The target is an itaconyl-CoA hydratase from Sphingomonadaceae, possibly one domain of the full protein: MSEVVYFEDVSVGDTIHFGPLSVSREEIIAFAAEYDPQPFHLSDEEAAATHFGSLSASGWQSTALFMKMFVAEMQKVQGRQEASLGAIGVDELRWLRPVRPGDTLRGMSEVIETKASRNRPEMGVVRTRVTMINQNDEPVMTMKPIALFRTRPA

The starting design is a 90-residue helical minibinder: SLKEAVRELLEAYENSKNSEEFAEASSEIFAKYAEDLIANKKIYILAFLYMTMVQSLMEAIEEGLPEEEIEQIGKSLNGVIKKLEEFLAQ

Backbone model:
């Protein structure tokens, strides 16, 4: 039986590997049409005239796909998700390389800081460093998410 | 409720003067409604994306980035806001 993972159970250096997940042309176009309708995210012809060169995913899609993959990993281990209050933001988000149809994304999240909240003793803050790479081991995105975890009940 | 969480998150953007105020307000809202948000993956991912876009937009304005970049973040944010508003109207 797995125990609930509370804030006190999270240590600097802890890692979670996420992915792989393949990105389809249809997914790229659908996301962009709704959330980032730049021509170079919608068609190869439009992208050819830009520095992208061909259809590429919105950077925001890469960020959303991180969350999708990460939540899936957290849910594989009973008790791991139950004290998580979610990611509440990110620092230092960088989109380093275009993501193309057919690319496979994966990566690692490493805890770099944990800090108890003075004003809210029922929770603590966990900061991580995320690197997401493609099938050629080339970085496509880095960021430092900020997550909240419930502290252990008294 | 989940709808209250979404409504409060949308209001936090309207009521915050800068990225620091928004980050504080949004973290309080997530803490208050954590169980509701975690239970609904689709809304949770949208809320996460919303908060990230708002923070990026406010920081871009604060740093004086080119108007075109600020406008592009705003367009993406509007798309996510629309989805959250559709959820509230259900």
């Amino acid at each position: 039986m797995s125990e609930v993972v509370y804030f006190e159970d999270v240590s600097v250096g802890d890692t979670i590997h996420f992915g792989p997940l393949s990105v389809s042309r249809e997914e790229i176009i659908a996301f962009a049409a709704e959330y980032d309708p730049q021509p170079f995210h919608l068609s190869d012809e439009e992208a050819a005239a830009t520095h992208f060169g061909s259809l590429s995913a919105s950077g925001w899609q890469s960020t959303a796909l991180f969350m999708k993959m990460f939540v899936a990993e957290m849910q594989k281990v009973q008790g791991r998700q139950e004290a998580s209050l979610g990611a509440i933001g990110v620092d230092e988000l960088r989109w380093l390389r275009p993501v193309r149809p057919g690319d496979t994304l994966r990566g690692m999240s490493e805890v770099i800081e944990t800090k108890a909240s003075r004003n809210r003793p029922e929770m603590g803050v966990v900061r991580t460093r995320v690197t997401m790479i493609n099938q050629n081991d080339e970085p496509v995105m880095t960021m430092k998410p900020i997550a909240l975890f419930r502290t252990r009940p008294a | 409720s989940l709808k209250e969480a979404v409504r409060e998150l949308l209001e936090a953007y309207e009521n915050s003067k800068n990225s620091e105020e928004f980050a504080e307000a949004s973290s309080e809202i997530f803490a208050k409604y954590a169980e509701d948000l975690i239970a609904n993956k689709k809304i949770y991912i949208l809320a996460f994306l919303y908060m990230t876009m708002v923070q990026s937009l406010m920081e871009a304005i604060e740093e004086g980035l080119p108007e075109e970049e600020i406008e592009q973040i705003g367009k993406s944010l509007n798309g996510v806001i629309k989805k959250l508003e559709e959820f509230l109207a259900q």

The site on the target has a helical part, including Phe31, Tyr35, Trp60, Ala64 and Met67, and an extended stretch running from loop residue Leu85 into the strand that carries Ile88 and Val90. The binder's helix 2 lies against Leu85 and Ile88, helix 3 spans both parts, and helix 4 covers Glu34, Tyr35 and Trp60. All structures and outcomes here are computed, not measured in an assay. Each trial edits the current lead, initially the starting design, and is compared with it.

Trial 1 makes Ala31Gly + Phe48Met + Ser76Ala, and the takeaway is that predicted binding deteriorates. In the current lead, Ala31 touches the target's Met123, Phe48 rests on its Met67, Ala87 and Val90, and Ser76 hydrogen-bonds to its Tyr35 backbone. The variant cannot be placed reliably. Losing a methyl, a ring and a hydroxyl together leaves several possible causes.

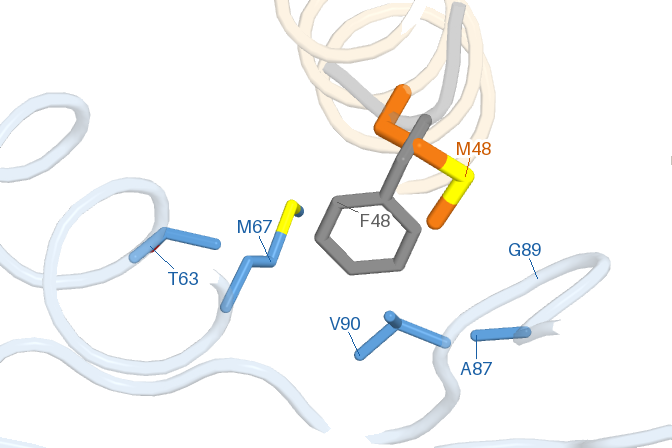
Phe48Met near the target's Met67, Ala87 and Val90, with the old side chain gray, the new one orange and target residues blue. These views use one predicted model apiece and draw its polar contacts as dashes; a bond that most other predictions lack is treated as absent in the text.

For trial 2, Ala31Trp + Phe48Leu + Lys83Leu, the predicted change in binding is a large decrease. Again no dependable pose emerges. Tryptophan may crowd the target around Met123, leucine offers less surface than the Phe48 ring, and Leu83 cannot keep the lysine's salt bridge to the target's Glu34.

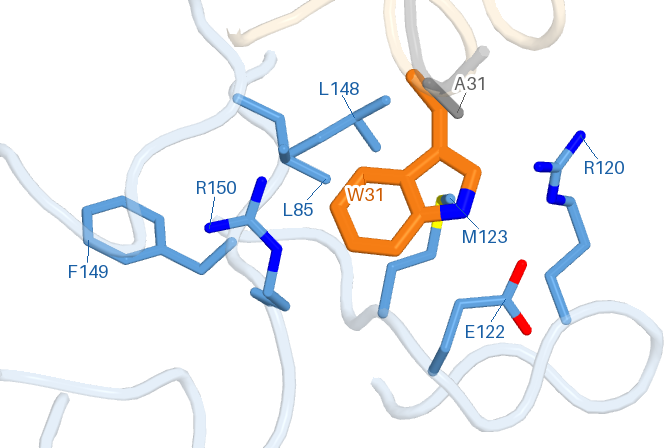
Ala31Trp, laid onto the earlier design's pose, near the target's Leu85, Glu122 and Met123.

Trial 3, Glu28Ser + Leu49Val, is expected to weaken the complex. Glu28 only grazes the target's Arg120, whereas Leu49 on helix 3 sits against its Phe31 and Ala64. The variant's placement is uncertain, but a shorter side chain with less preference for helices may fill Leu49's space poorly.

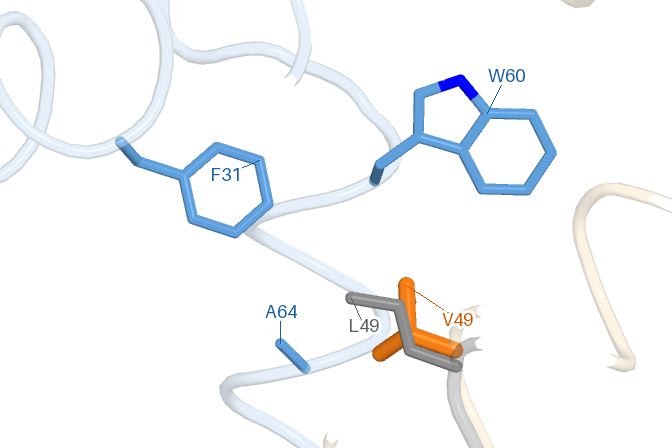
Leu49Val near the target's Phe31, Trp60 and Ala64.

With Ser26Ala + Gly79Ala in trial 4, predicted binding improves greatly. Position 26 on helix 2 stays at the fringe of the target's Ile88, while the new methyl at 79 on helix 4 settles onto its Tyr35, which glycine hardly reached. Binder Leu49 also gains the target's Trp60, and binder Gln55 hydrogen-bonds to the target's Val90 backbone. Both alanines favor a helix, so steadier helices may contribute alongside the packing. This variant becomes the current lead.

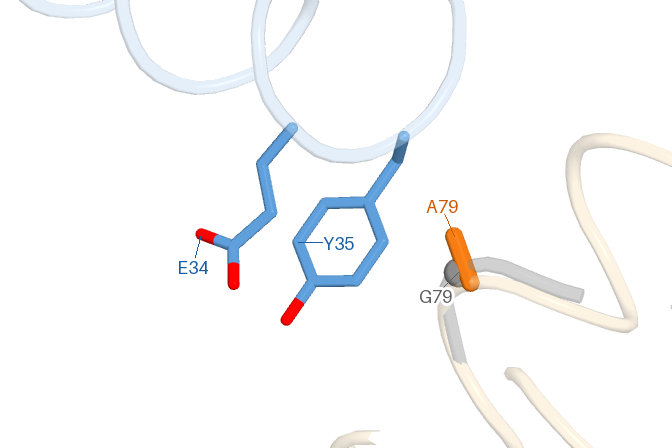
Gly79Ala near the target's Glu34 and Tyr35.

Trial 5 tries Glu28Trp + Gln72Tyr, and the computed change in binding is a steep drop. Trp28 lies on the target's Asn119 and Arg120. Tyr72 keeps the glutamine's contact with target Gln38, adds Phe40 and Trp95, and hydrogen-bonds to Asp36 and His41. However, binder Lys41 and Tyr44 leave the target's Val71, and binder Ile38 leaves its Gln81. The large rings may gain their contacts by shifting the binder.

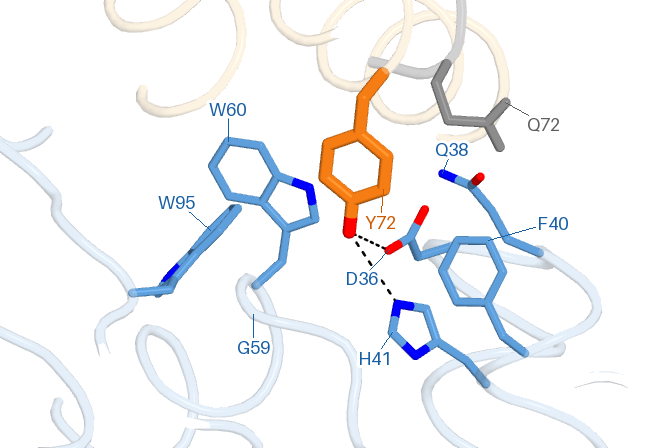
Gln72Tyr near the target's Asp36, Gln38, Phe40, His41 and Trp95.

Trial 6, Ala26Ile + Leu46Glu + Ala79Gln, is expected to leave the complex about as strong. Ile26 now reaches the target's Ile88, Glu46 hydrogen-bonds to the Tyr35 that leucine only skimmed, and Gln79 covers both Tyr35 and Pro37. These gains may be offset as binder Ile38 and Lys83 lose their packing on the target's Gln81 and Glu34. The edits are not kept.

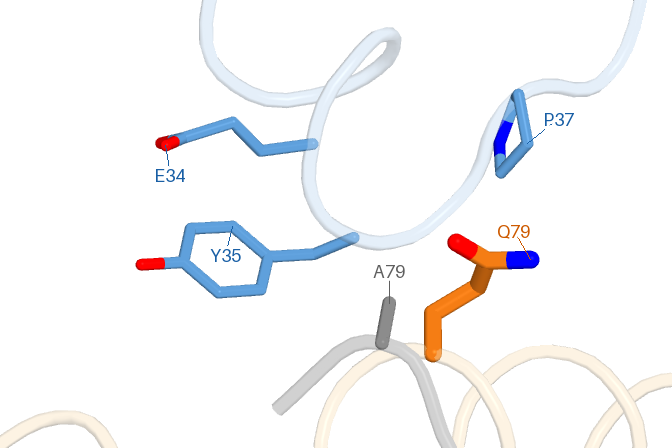
Ala79Gln near the target's Glu34, Tyr35 and Pro37.

The takeaway for trial 7, Ala26Val + Ala31Pro + Phe48Ala, is that predicted binding deteriorates sharply. Val26 gains the target's Ile88 and Pro31 adds its Leu148, but proline tends to disrupt a helix. Phe48 in the current lead spans the target's Phe66, Met67, Ala87 and Val90, of which alanine retains only Met67. Nearby binder residues Lys41 and Ile45 lose contacts too. An emptied pocket and a strained helix are both plausible causes.

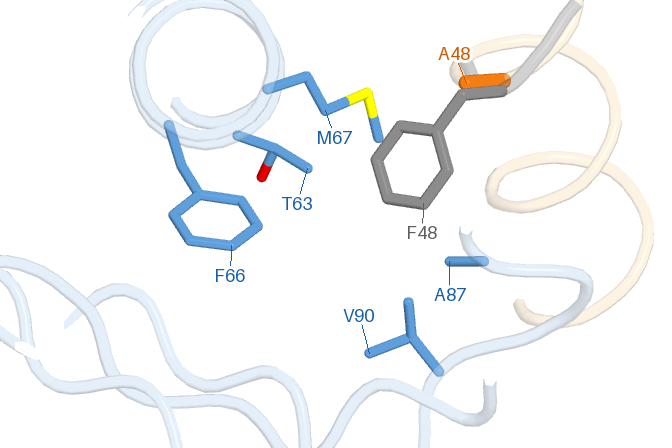
Phe48Ala near the target's Phe66, Met67, Ala87 and Val90.

For trial 8, Phe30Asp + Met51Phe + Gln55Ile, the predicted change in binding is essentially none. Asp30 gives up the ring's packing on the target's Gly86 and Ile88, and Ile55 cannot hydrogen-bond to its Val90 backbone. Position 51 moves from the target's Ile88 to Gly89 and Val90, where the new ring may compensate. Neither lost interaction appears indispensable in this combination, and the current lead stays.

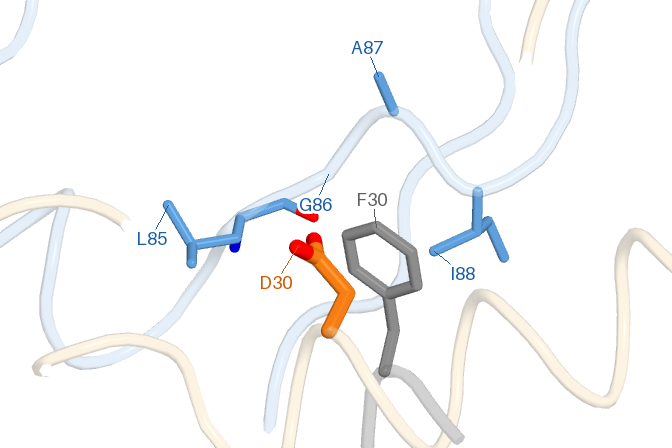
Phe30Asp near the target's Leu85, Gly86, Ala87 and Ile88.

Trial 9, Ala26Ser + Ala34Ser + Phe48Trp, is expected to weaken the complex considerably. The serines keep the alanines' contacts, faint with the target's Ile88 and closer with its Leu85. Trp48 adds the target's Thr63 and Met143 to the phenylalanine's partners, but binder Leu49 loses the target's Phe31. The larger ring may displace its neighbor, or the serines may loosen helix 2.

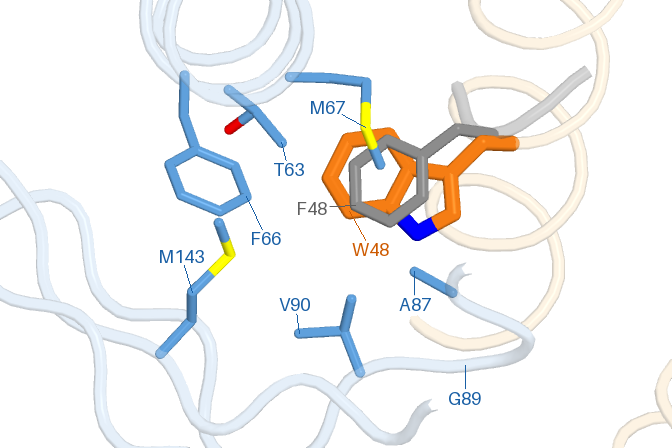
Phe48Trp near the target's Thr63, Phe66, Met67, Val90 and Met143.

With Gln55Glu + Ser76Asp in trial 10, predicted binding deteriorates severely. Both original side chains hydrogen-bond to the target's backbone, at Val90 and Tyr35 respectively, and the variant has no trustworthy pose. Carboxylates cannot normally donate hydrogen bonds, and these would sit near the target's Asp91 and Asp36, so repulsion and the cost of burying charge are reasonable suspects.

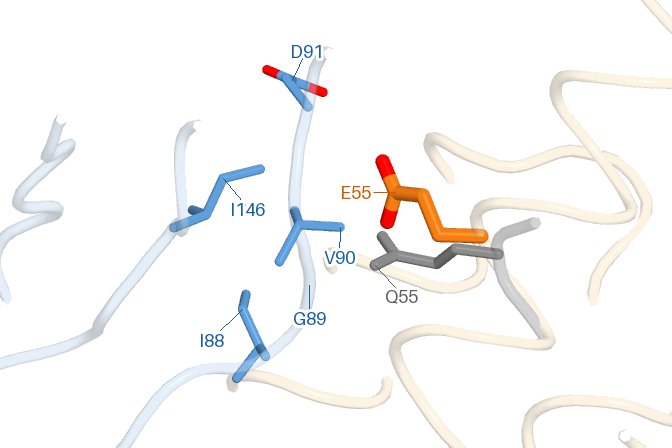
Gln55Glu near the target's Gly89, Val90 and Asp91.

Trial 11 makes Leu49Ile + Met51Lys, and the computed change in binding is a large decrease. Leu49 normally meets the target's Phe31 and Trp60, and Met51 its Ile88. The prediction does not settle on an arrangement for the variant. Isoleucine's branching may fit the aromatic surface badly, while lysine brings a charge to a nonpolar contact.

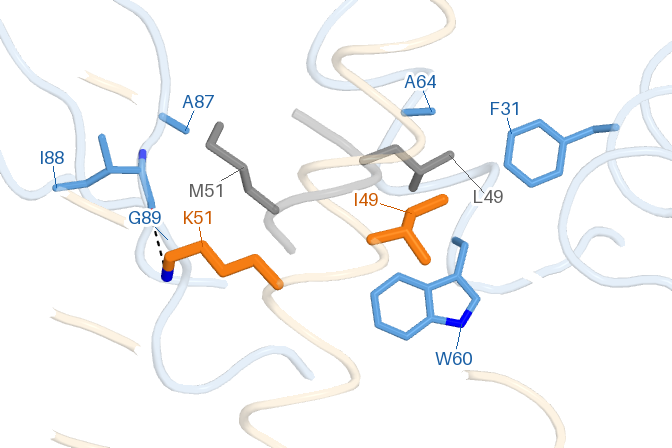
Leu49Ile + Met51Lys near the target's Phe31, Trp60 and Ile88.

Trial 12, Leu46Trp + Gln55Asn + Lys83Arg, is expected to weaken the complex. Trp46 packs against the target's Phe31 and Tyr35, improving on leucine's glancing contact. The shorter Asn55 misses the target's Val90 backbone, and Arg83 trades the salt bridge with its Glu34 for a hydrogen bond to Tyr35. Since trial 8 tolerated losing the Val90 bond, that loss alone is an incomplete explanation.

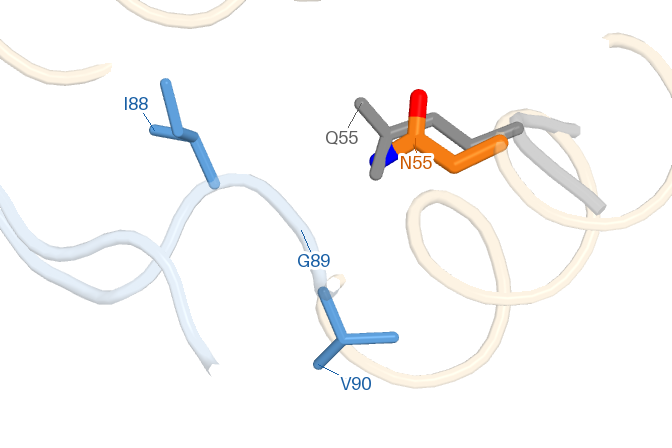
Gln55Asn near the target's Ile88, Gly89 and Val90.

The takeaway for trial 13, Phe30Tyr + Lys41Glu, is that predicted binding improves. Tyr30 keeps the target's Gly86 and Ile88 and extends to Leu85, while binder Glu28 comes to rest on the target's Arg120. Glu41 loses the lysine's hydrogen bond to target Gln75 and only brushes Lys68 and Val71. Broader ring contact could help, as could a negative charge near Lys68, though no salt bridge appears there. Both edits enter the current lead.

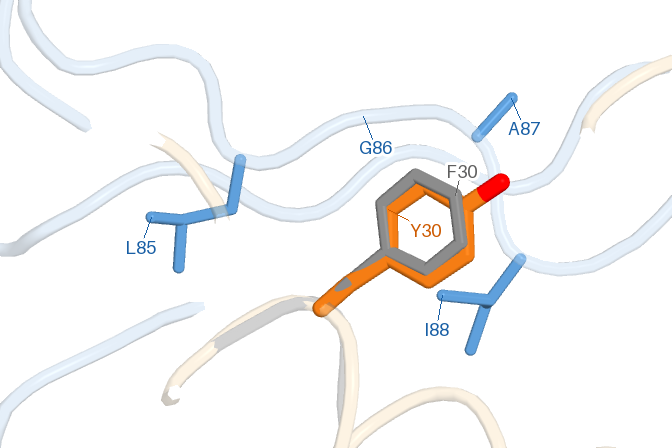
Phe30Tyr near the target's Leu85, Gly86 and Ile88.

For trial 14, Ile45Trp + Gln72His, the predicted change in binding is a marked decline. Ile45 fits against the target's Ala64, Met67 and Lys68. Tryptophan keeps Ala64 but turns toward Phe31 and Tyr35, and binder Leu49 loses the target's Phe31, Thr63 and Ala64, suggesting competition for the same space. His72 gains the target's Phe40 but drops the hydrogen bond that Gln72 makes to its Asp36 in the current lead.

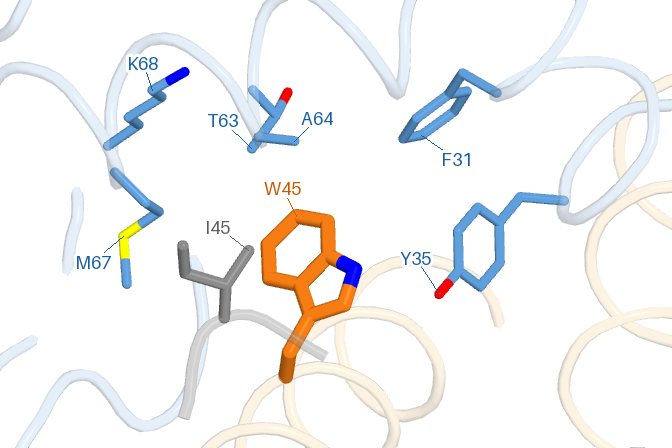
Ile45Trp near the target's Phe31, Tyr35, Ala64, Met67 and Lys68.

Trial 15, Ala23Leu + Ala31Leu + Thr52Val, is expected to strengthen the complex. Both alanines on helix 2 barely reach the target, whereas Leu23 packs against its Ile88 and Leu31 against its Leu85 and Glu122. Val52 replaces a hydroxyl with a methyl, keeping the target's Val90 and adding Thr63. Modest additions of nonpolar surface seem to suit these spots, although the credit cannot be divided. All three are carried into the current lead.

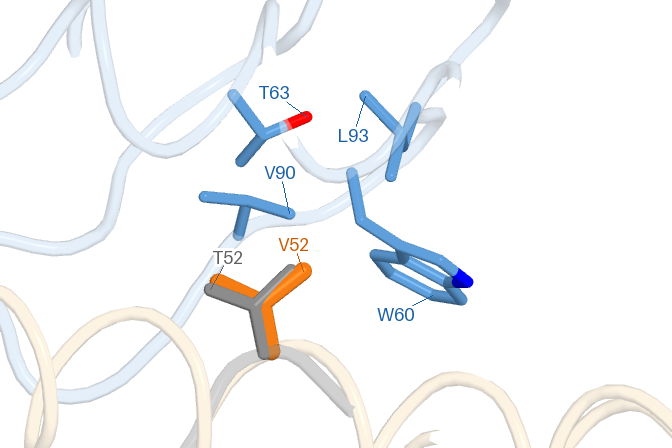
Thr52Val near the target's Trp60, Thr63 and Val90.

With Leu49Met + Ile73Leu + Ser76Leu in trial 16, predicted binding deteriorates substantially. Met49 keeps the target's Trp60 and Thr63 but exchanges Phe31 for Ala64, and position 73 remains on Trp60. Leu76 replaces the hydrogen bond to the target's Tyr35 backbone with packing on Asp36 and Trp60. Binder Tyr44 and Ile45 lose the target's Met67 and Ala64 respectively, so the reshaped cluster may unseat helix 3.

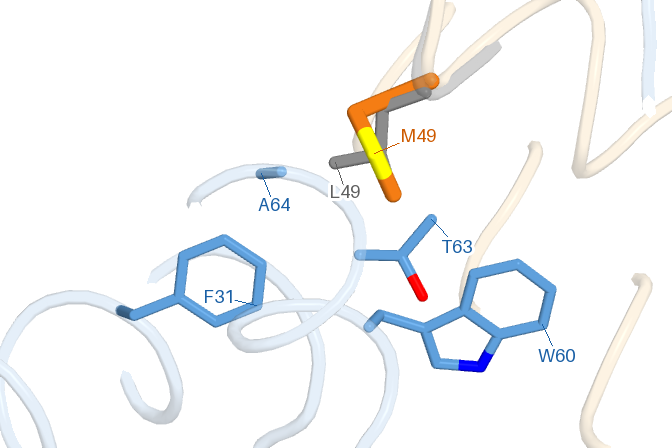
Leu49Met near the target's Phe31, Trp60, Thr63 and Ala64.

Trial 17 tries Glu41Met + Leu49Ala + Ile73Tyr, and the computed change in binding is a large decrease. No convincing pose is found. Glu41 has little direct contact to lose, but alanine probably leaves a gap against the target's Phe31, Trp60 and Thr63, and tyrosine may be too bulky where Ile73 meets Trp60.

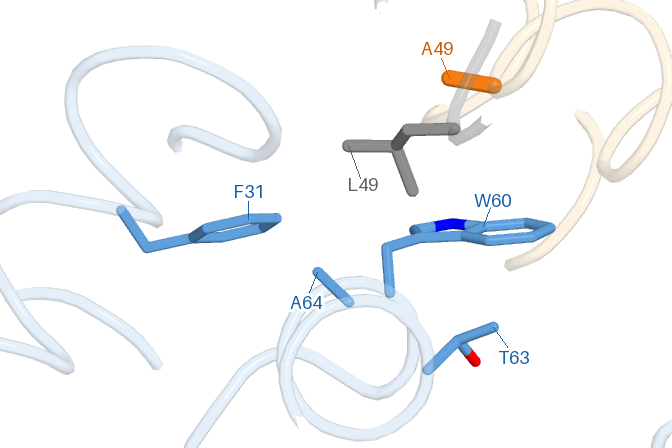
Leu49Ala near the target's Phe31, Trp60 and Thr63.

Trial 18, Tyr30Asn + Ser76Val, is expected to leave the complex essentially unchanged. Asn30 retains the target's Ile88 but loses Gly86. Val76 gives up the hydrogen bond to the target's Tyr35 backbone and packs against Asp36 and Trp60. That bond therefore seems replaceable, and its loss alone is unlikely to explain the other results at position 76. Neither edit is kept.

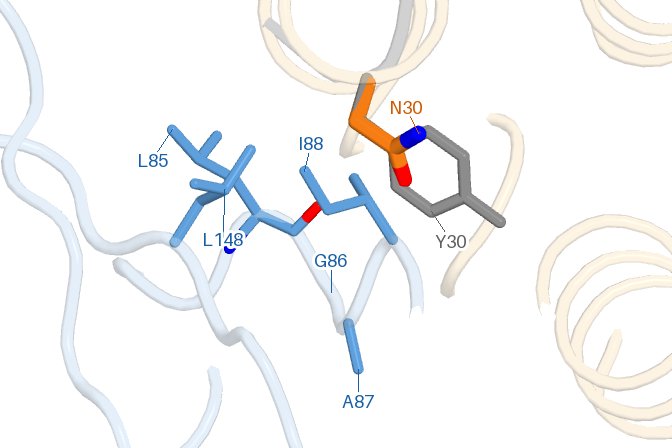
Tyr30Asn near the target's Leu85, Gly86 and Ile88.

The best design overall is the one from trial 15: SLKEAVRELLEAYENSKNSEEFLEAASEIYLKYAEDLIANEKIYILAFLYMVMVQSLMEAIEEGLPEEEIEQIGKSLNAVIKKLEEFLAQ

It carries Ala23Leu + Ser26Ala + Phe30Tyr + Ala31Leu + Lys41Glu + Thr52Val + Gly79Ala. Its interface is modelled with confidence, and it is predicted to bind far better than the starting design.

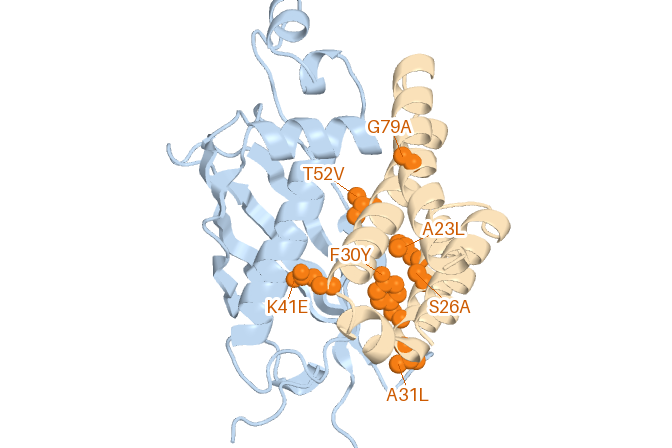
The whole final complex, with the target pale blue, the binder pale orange and side chains that differ from the start as orange spheres.

The predictions favor a closely fitted nonpolar core on binder helix 3: Phe48 against the target's Phe66, Met67, Ala87 and Val90, Leu49 against its Phe31, Trp60 and Thr63, and Ile45 and Val52 on either side. Every variant that replaces Phe48 or Leu49 fares worse, although each also carries other edits.

Around that core, they favor leucines at binder positions 23 and 31 and alanine at 26 to cover the target's Ile88 and Leu85. On helix 4, they favor Ala79 on the target's Tyr35 and Ile73 on its Trp60. Binder Gln72 and Lys83 supply polar partners for the target's Asp36 and Glu34, and binder Glu24 and Glu28 form salt bridges with its Arg120. Binder positions 30, 55 and 76 are more permissive, with Tyr, Gln and Ser in the best design but alternatives tolerated in some combinations.

The predictions argue against acids introduced together at binder positions 55 and 76, lysine at 51, and glycine or proline at 31, with the same caution about combined edits. They also discourage tryptophan at 28, 31, 45, 46 or 48. Where such variants can be modelled, the ring adds contacts while others disappear, so this target appears to favor side chains that fill small gaps without disturbing the core.